The target was vertebrate cytochrome c oxidase subunit 6B1.

Target sequence: MSKKNIVIYENLFILCTDYYRCQKALDAKGVDTAPCDWYKRVYKSLCPLSWIEKWDSQREDGTFPGKL

Starting minibinder: SDEEELLRLPRELLRYIQRFNKLPEDNPEAVSEITDRINKILRLIRKATKAIPKGDKKKVKKIIKKIRKDLKKLRKAVEKLAAQ

The predicted pose of the binder on its target:
């Protein structure tokens, strides 16, 4: 993977983590997490499906590199 | 609407990222400039995305204007690199 791809990938990855961070924050408050779906729509418009599937698998495995 | 724009603008950015990824890296100054601008636009998209659920419509519109400006500059920079 080229250096420019790595930096761009990391910034796209941050957008993905915003969705999960939103869900965690609203769940902790005991409120409906539906507003977080907006974050998901945004990162899906930027990220290839294969990257999203990889990140989803990593979250299930506990190997997800992003801070949640 | 601002929401529709925040779904359209990231798709436009992705097209320029894909074009940029296919270009040679033998002009480091241009590569650095384009990379920095892509990351700036990504940060602006993130900021606007956070502002939507807060209902801060003035902030969202201001950020969208800035994203549009930076996308025009990105397009020109990518086209210039592709033409060399």
């Amino acid at each position: 993977m080229s250096k420019k791809n790595i930096v761009i990938y990391e910034n796209l990855f941050i957008l993905c983590t915003d969705y999960y961070r939103c869900q965690k924050a609203l769940d902790a408050k005991g409120v409906d997490t539906a507003p977080c779906d907006w974050y998901k729509r945004v990162y899906k418009s930027l990220c290839p499906l294969s990257w999203i599937e990889k990140w989803d698998s990593q979250r299930e495995d506990g190997t997800f590199p992003g801070k949640l | 609407s601002d929401e529709e724009e925040l779904l359209r603008l990231p798709r436009e950015l992705l097209r320029y990222i894909q074009r940029f990824n296919k270009l040679p890296e033998d002009n480091p100054e241009a590569v650095s400039e384009i990379t920095d601008r892509i990351n700036k636009i990504l940060r602006l998209i993130r900021k606007a995305t956070k502002a939507i659920p807060k209902g801060d419509k003035k902030k969202v519109k201001k950020i969208i204007k800035k994203i549009r400006k930076d996308l025009k500059k990105l397009r020109k920079a990518v086209e210039k690199l592709a033409a060399q």

All structures and effects on binding described here were predicted by computation, and none was measured in a laboratory.

## Mutant 1: L42Y

L42, in the binder's second helix, lay against target residues N11, L12 and L46. In terms of predicted binding, L42Y made the binder inferior to the starting design, which remained the reference (the best design so far). The tyrosine could not be placed with confidence, so no contacts were available to explain the result.

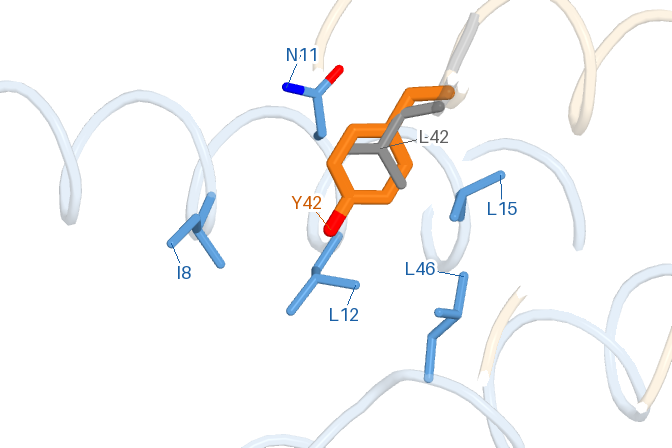
L42Y near target I8, N11, L12, L15 and L46, with the old side chain in gray, the new one in orange and the target's residues in blue. Dashes in these pictures mark polar contacts in a single prediction; the description keeps to bonds found in a majority of the models.

## Mutant 2: P53V

Farther along the second helix, binder P53 only grazed target W38 and Y39. With P53V, predicted binding went up, and this mutant became the reference.

The valine rested against target P35 and Y39, although a backbone hydrogen bond between binder T49 and target W38 disappeared. The gain may have come from better hydrophobic contact, or from removing a proline, which lacks the backbone NH needed for regular helical hydrogen bonding.

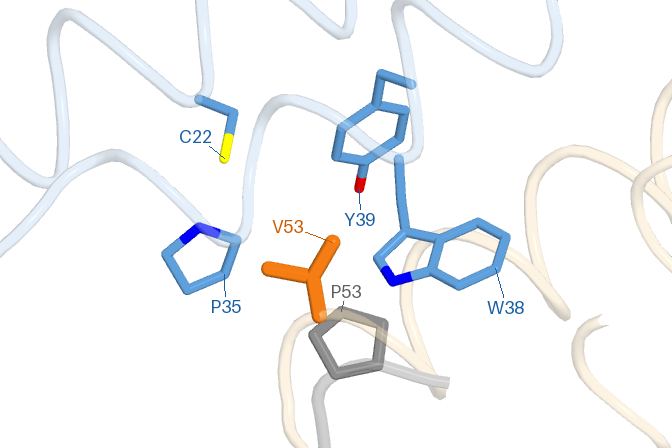
P53V beside target C22, P35, W38 and Y39.

## Mutant 3: T49I

One turn earlier, binder T49 sat against target W38, Y39 and V42. T49I gave a far better predicted binder and was carried forward.

Isoleucine touched the same residues. Around it, binder P10 and I45 reached target V42 and binder V53 shifted from target Y39 to C22, while binder L6 and L7 lost some contact. Exchanging a hydroxyl for more hydrocarbon probably improved the fit to this largely aromatic patch.

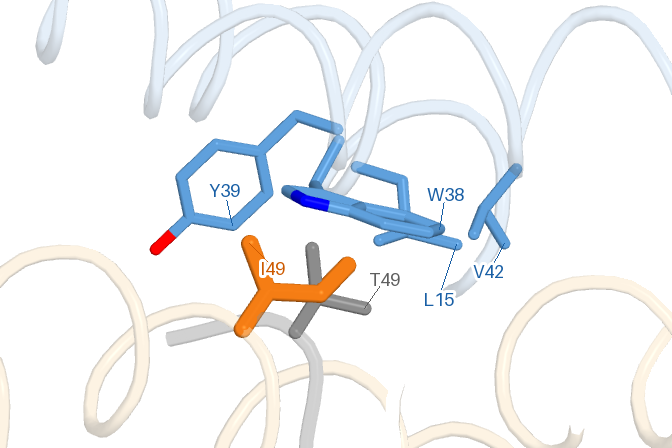
T49I among target L15, W38, Y39 and V42.

## Mutant 4: I49K

The binder's new I49, in contact with target W38, Y39 and V42, was next changed to lysine. The computed effect of I49K was that binding got far weaker, so isoleucine stayed. No reliable placement emerged for the lysine. A plausible cause was the cost of stripping water from a charged group to bring it against a hydrophobic surface.

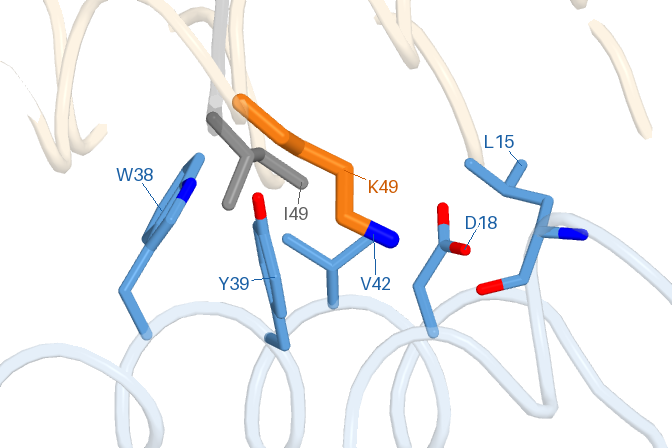
I49K with target L15, D18, W38, Y39 and V42.

## Mutant 5: L42Y

In the reference, now carrying T49I+P53V, binder L42 touched only target N11. Here L42Y appeared beneficial to modelled binding, and it was kept.

Tyrosine reached target L12 as well as N11. On the first helix, binder R11 gained a hydrogen bond to the backbone of target S45, and binder L14 met target L46. Since the same substitution had hurt the starting design, the intervening changes may have reseated the binder enough to accommodate the ring.

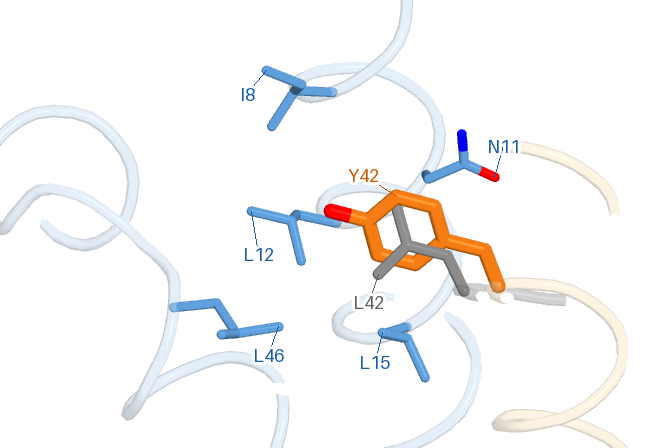
L42Y facing target I8, N11, L12, L15 and L46.

## Mutant 6: N21L

N21, near the end of the binder's first helix, leaned on target K4. For binding the target, N21L was predicted to be inferior to the reference and was dropped.

Leucine touched both K4 and I8 of the target, so the loss was not evident from packing. A polar amide perhaps suited the neighborhood of target K4 and N5 better than a side chain unable to form hydrogen bonds.

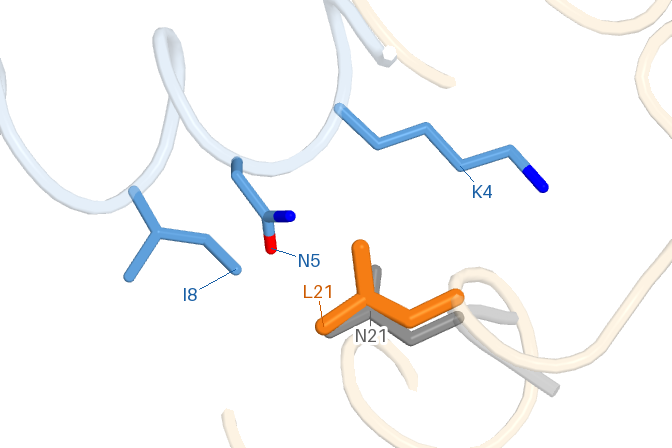
N21L next to target K4, N5 and I8.

## Mutant 7: E25D

In the loop after the first helix, binder E25 lay along target K4 and formed a salt bridge with it. With E25D, computed binding stayed about level, and glutamate was retained. The shorter aspartate lost the packing but kept the salt bridge, suggesting that side-chain length mattered little while the charge was preserved.

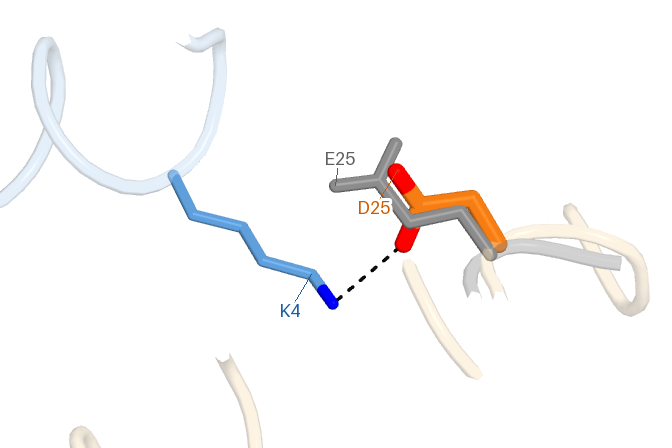
E25D beside target K4.

## Mutant 8: K50R

Binder K50, in the second helix, made only glancing contact with target Y39. K50R brought essentially no change in predicted binding and was not adopted. Arginine brushed the same residue just as lightly, so this was probably a conservative exchange at the edge of the interface.

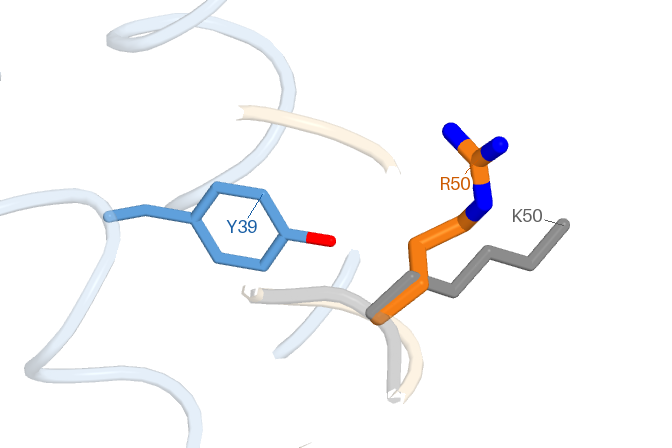
K50R near target Y39.

## Mutant 9: Y42Q

The binder's Y42 rested on target N11 and L12. The expected effect of Y42Q was much weaker binding, and the reference stood.

Glutamine kept contact with target N11 but not L12. The hydrogen bond from binder R11 to the backbone of target S45 also went, although binder N21 gained one to target N5. A slim, flexible amide apparently could not replace the broad surface of the ring.

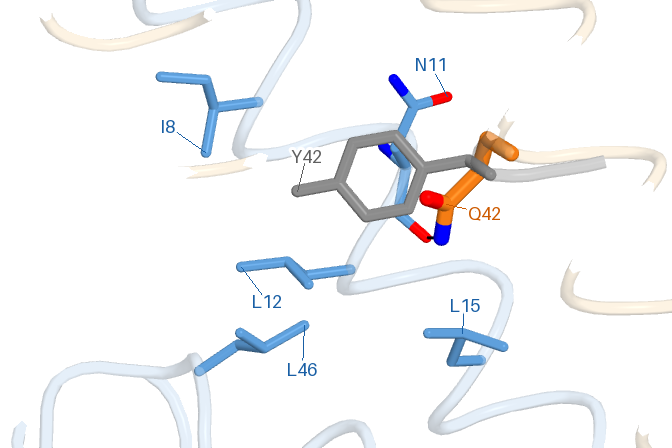
Y42Q with target I8, N11, L12, L15 and L46.

## Mutant 10: I17N

I17, in the binder's first helix, made hydrophobic contact with target I8. I17N appeared beneficial to binding in the prediction, and this mutant became the reference.

Asparagine still touched target I8. Elsewhere, binder R11 added a hydrogen bond to target S45 and contact with L46, and binder L14 reached target I8, while binder Y42 lost target L12. The local contact did not explain the gain, which may have come from a small adjustment of the whole helix.

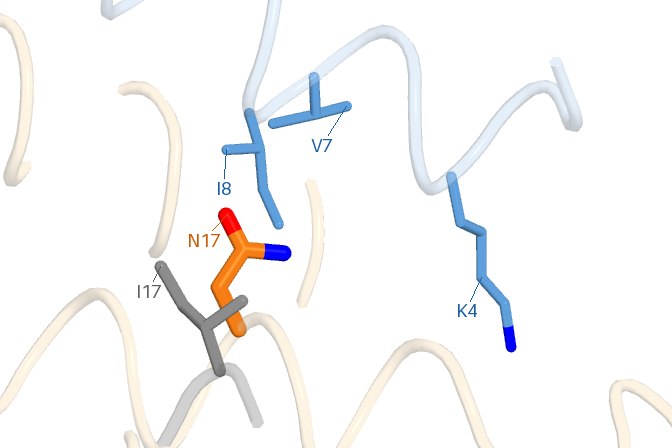
I17N close to target K4, V7 and I8.

## Mutant 11: Y42Q

With I17N in place, binder Y42 lay against target N11 alone. In terms of modelled binding, Y42Q left the binder far inferior to the reference, and tyrosine was again retained.

Glutamine touched target N11 and even formed a hydrogen bond with it. However, binder R11 and N21 lost hydrogen bonds to target S45 and K4 respectively, and binder L14 parted from target I8. The tyrosine's value may therefore have lain partly in positioning the first helix.

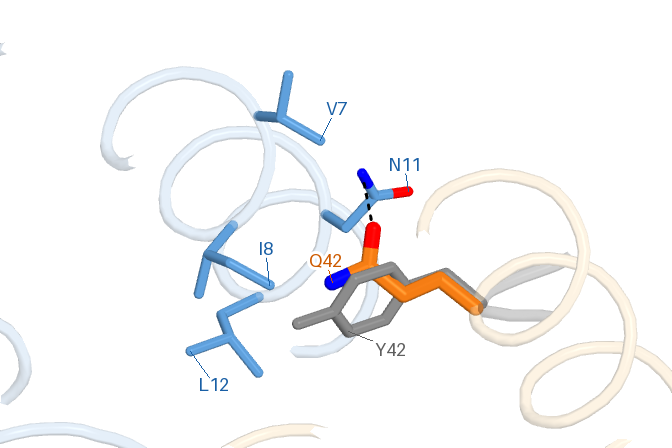
Y42Q alongside target V7, I8, N11 and L12.

## Mutant 12: K22Q

Binder K22, at the end of the first helix, had no lasting contact with the target. With K22Q, predicted binding stayed put, as did the reference. Glutamine did not engage the target either, which probably explained why removing the charge mattered so little.

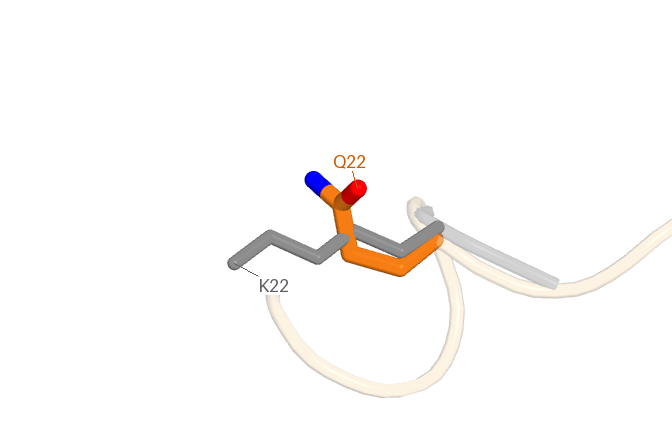
K22Q, with no target residue near enough to be drawn.

## Mutant 13: N39Q

In the second helix, binder N39 formed a hydrogen bond with target N11. N39Q yielded no appreciable change in computed binding and was set aside. Glutamine bonded to the same partner, so the site seemed to have room for the longer amide.

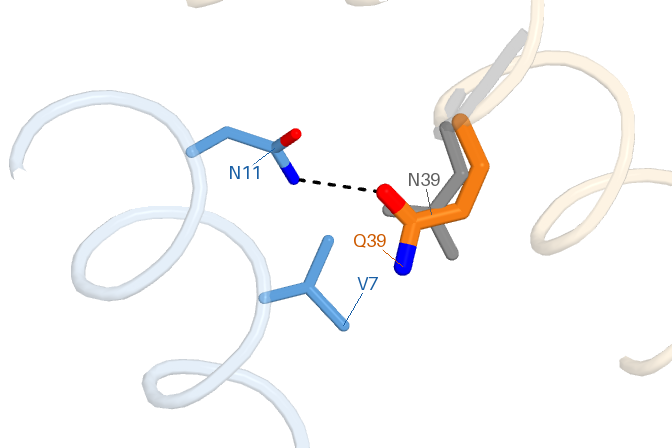
N39Q near target V7 and N11.

## Mutant 14: N39L

Binder N39, the hydrogen-bonding partner of target N11, was then replaced with leucine. The predicted effect of N39L was that binding got neither stronger nor weaker, and asparagine stayed.

Leucine gave up the hydrogen bond and only skimmed target V7 and N11. That bond probably contributed little, as is common when water can satisfy the same polar groups.

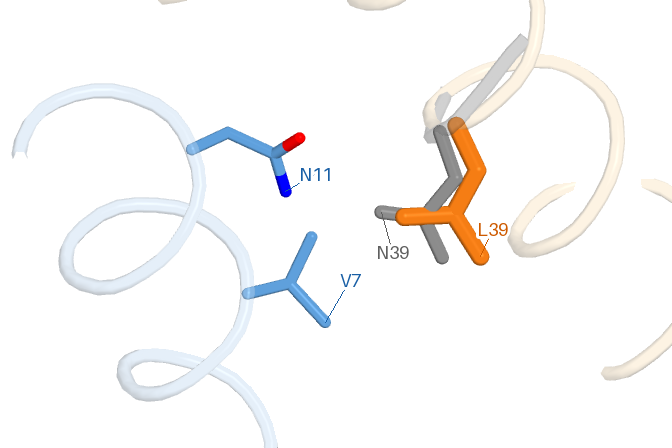
N39L opposite target V7 and N11.

## Mutant 15: I49N

Binder I49 still covered target W38, Y39 and V42. I49N appeared inconsequential for modelled binding, so the reference kept isoleucine.

Asparagine lost target V42 but stayed against W38 and Y39, forming a hydrogen bond with W38. Binder E3 also gained a salt bridge to target R41. These polar interactions may have offset the lost packing. Hydrophobicity alone thus did not account for this position, although threonine and lysine had been compared with isoleucine in earlier backgrounds.

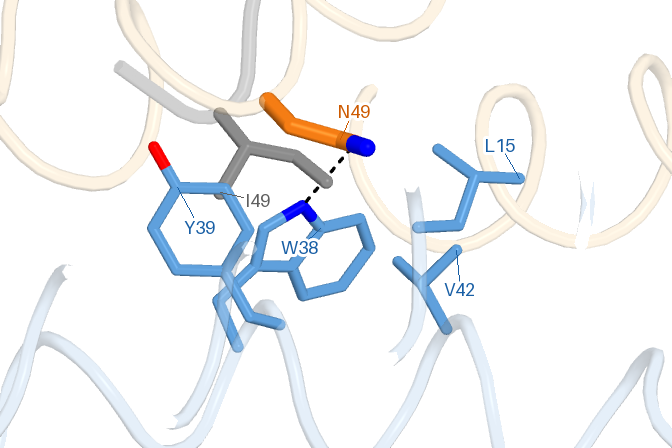
I49N amid target L15, W38, Y39 and V42.

## Mutant 16: E3W

Near the start of the first helix, binder E3 lay against target W38. In predicted binding, E3W put the binder on par with the reference, and it was not taken forward. Tryptophan touched the same residue and found no new partner, so its extra surface probably went unused.

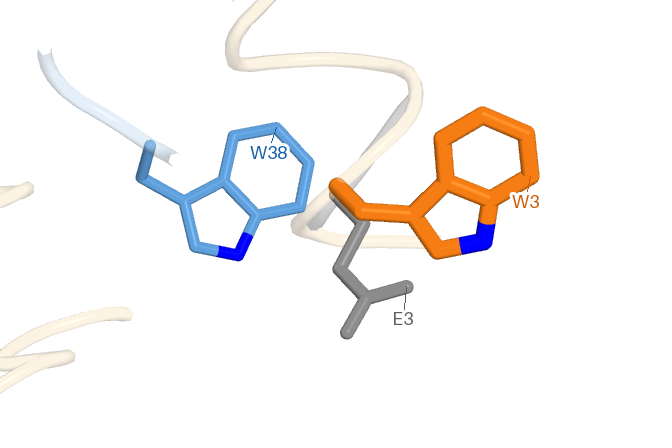
E3W next to target W38.

## Mutant 17: R11L

Binder R11, in the first helix, touched target L46 and formed hydrogen bonds with target S45, including its backbone. With R11L, computed binding held roughly steady, and arginine remained. Leucine kept only the contact with target L46, suggesting that those hydrogen bonds were dispensable or that nonpolar packing made up for them.

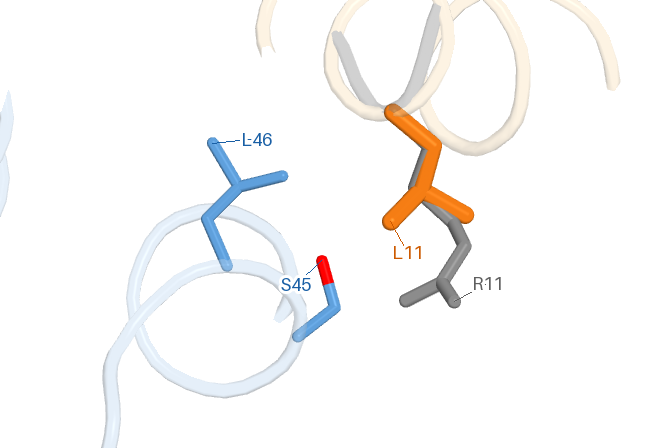
R11L beside target S45 and L46.

## The overall best design

The best design carried I17N+L42Y+T49I+P53V. It was predicted to bind far better than the start, and its interface was modelled with confidence.

Final sequence: SDEEELLRLPRELLRYNQRFNKLPEDNPEAVSEITDRINKIYRLIRKAIKAIVKGDKKKVKKIIKKIRKDLKKLRKAVEKLAAQ

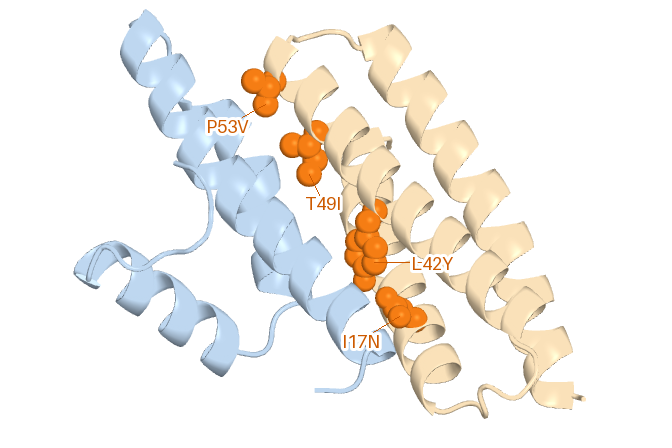
The whole final complex, with the target in pale blue, the binder in pale orange and the side chains that differ from the start as orange spheres.

## What the target wanted from a binder

The predictions favored hydrophobic cover for the target patch of P35, W38, Y39 and V42, supplied by binder I49 and V53 together with L6, L7, P10 and I52. Once I49 and V53 were present, they favored tyrosine at binder position 42, against target N11. Near target K4, N5 and I8, they preferred small polar asparagines at binder positions 17 and 21 to the aliphatic alternatives tried. Salt bridges joined binder E25 to target K4 and binder R46 to target D18, though neither charge was tested by removal.

The substitutions to avoid, according to the predictions, were lysine at binder position 49 and glutamine at 42, followed by leucine at 21. Asparagine was tolerated at 49, where it formed a hydrogen bond with target W38. The changes tried at binder positions 3, 11, 22, 25, 39 and 50 made little predicted difference.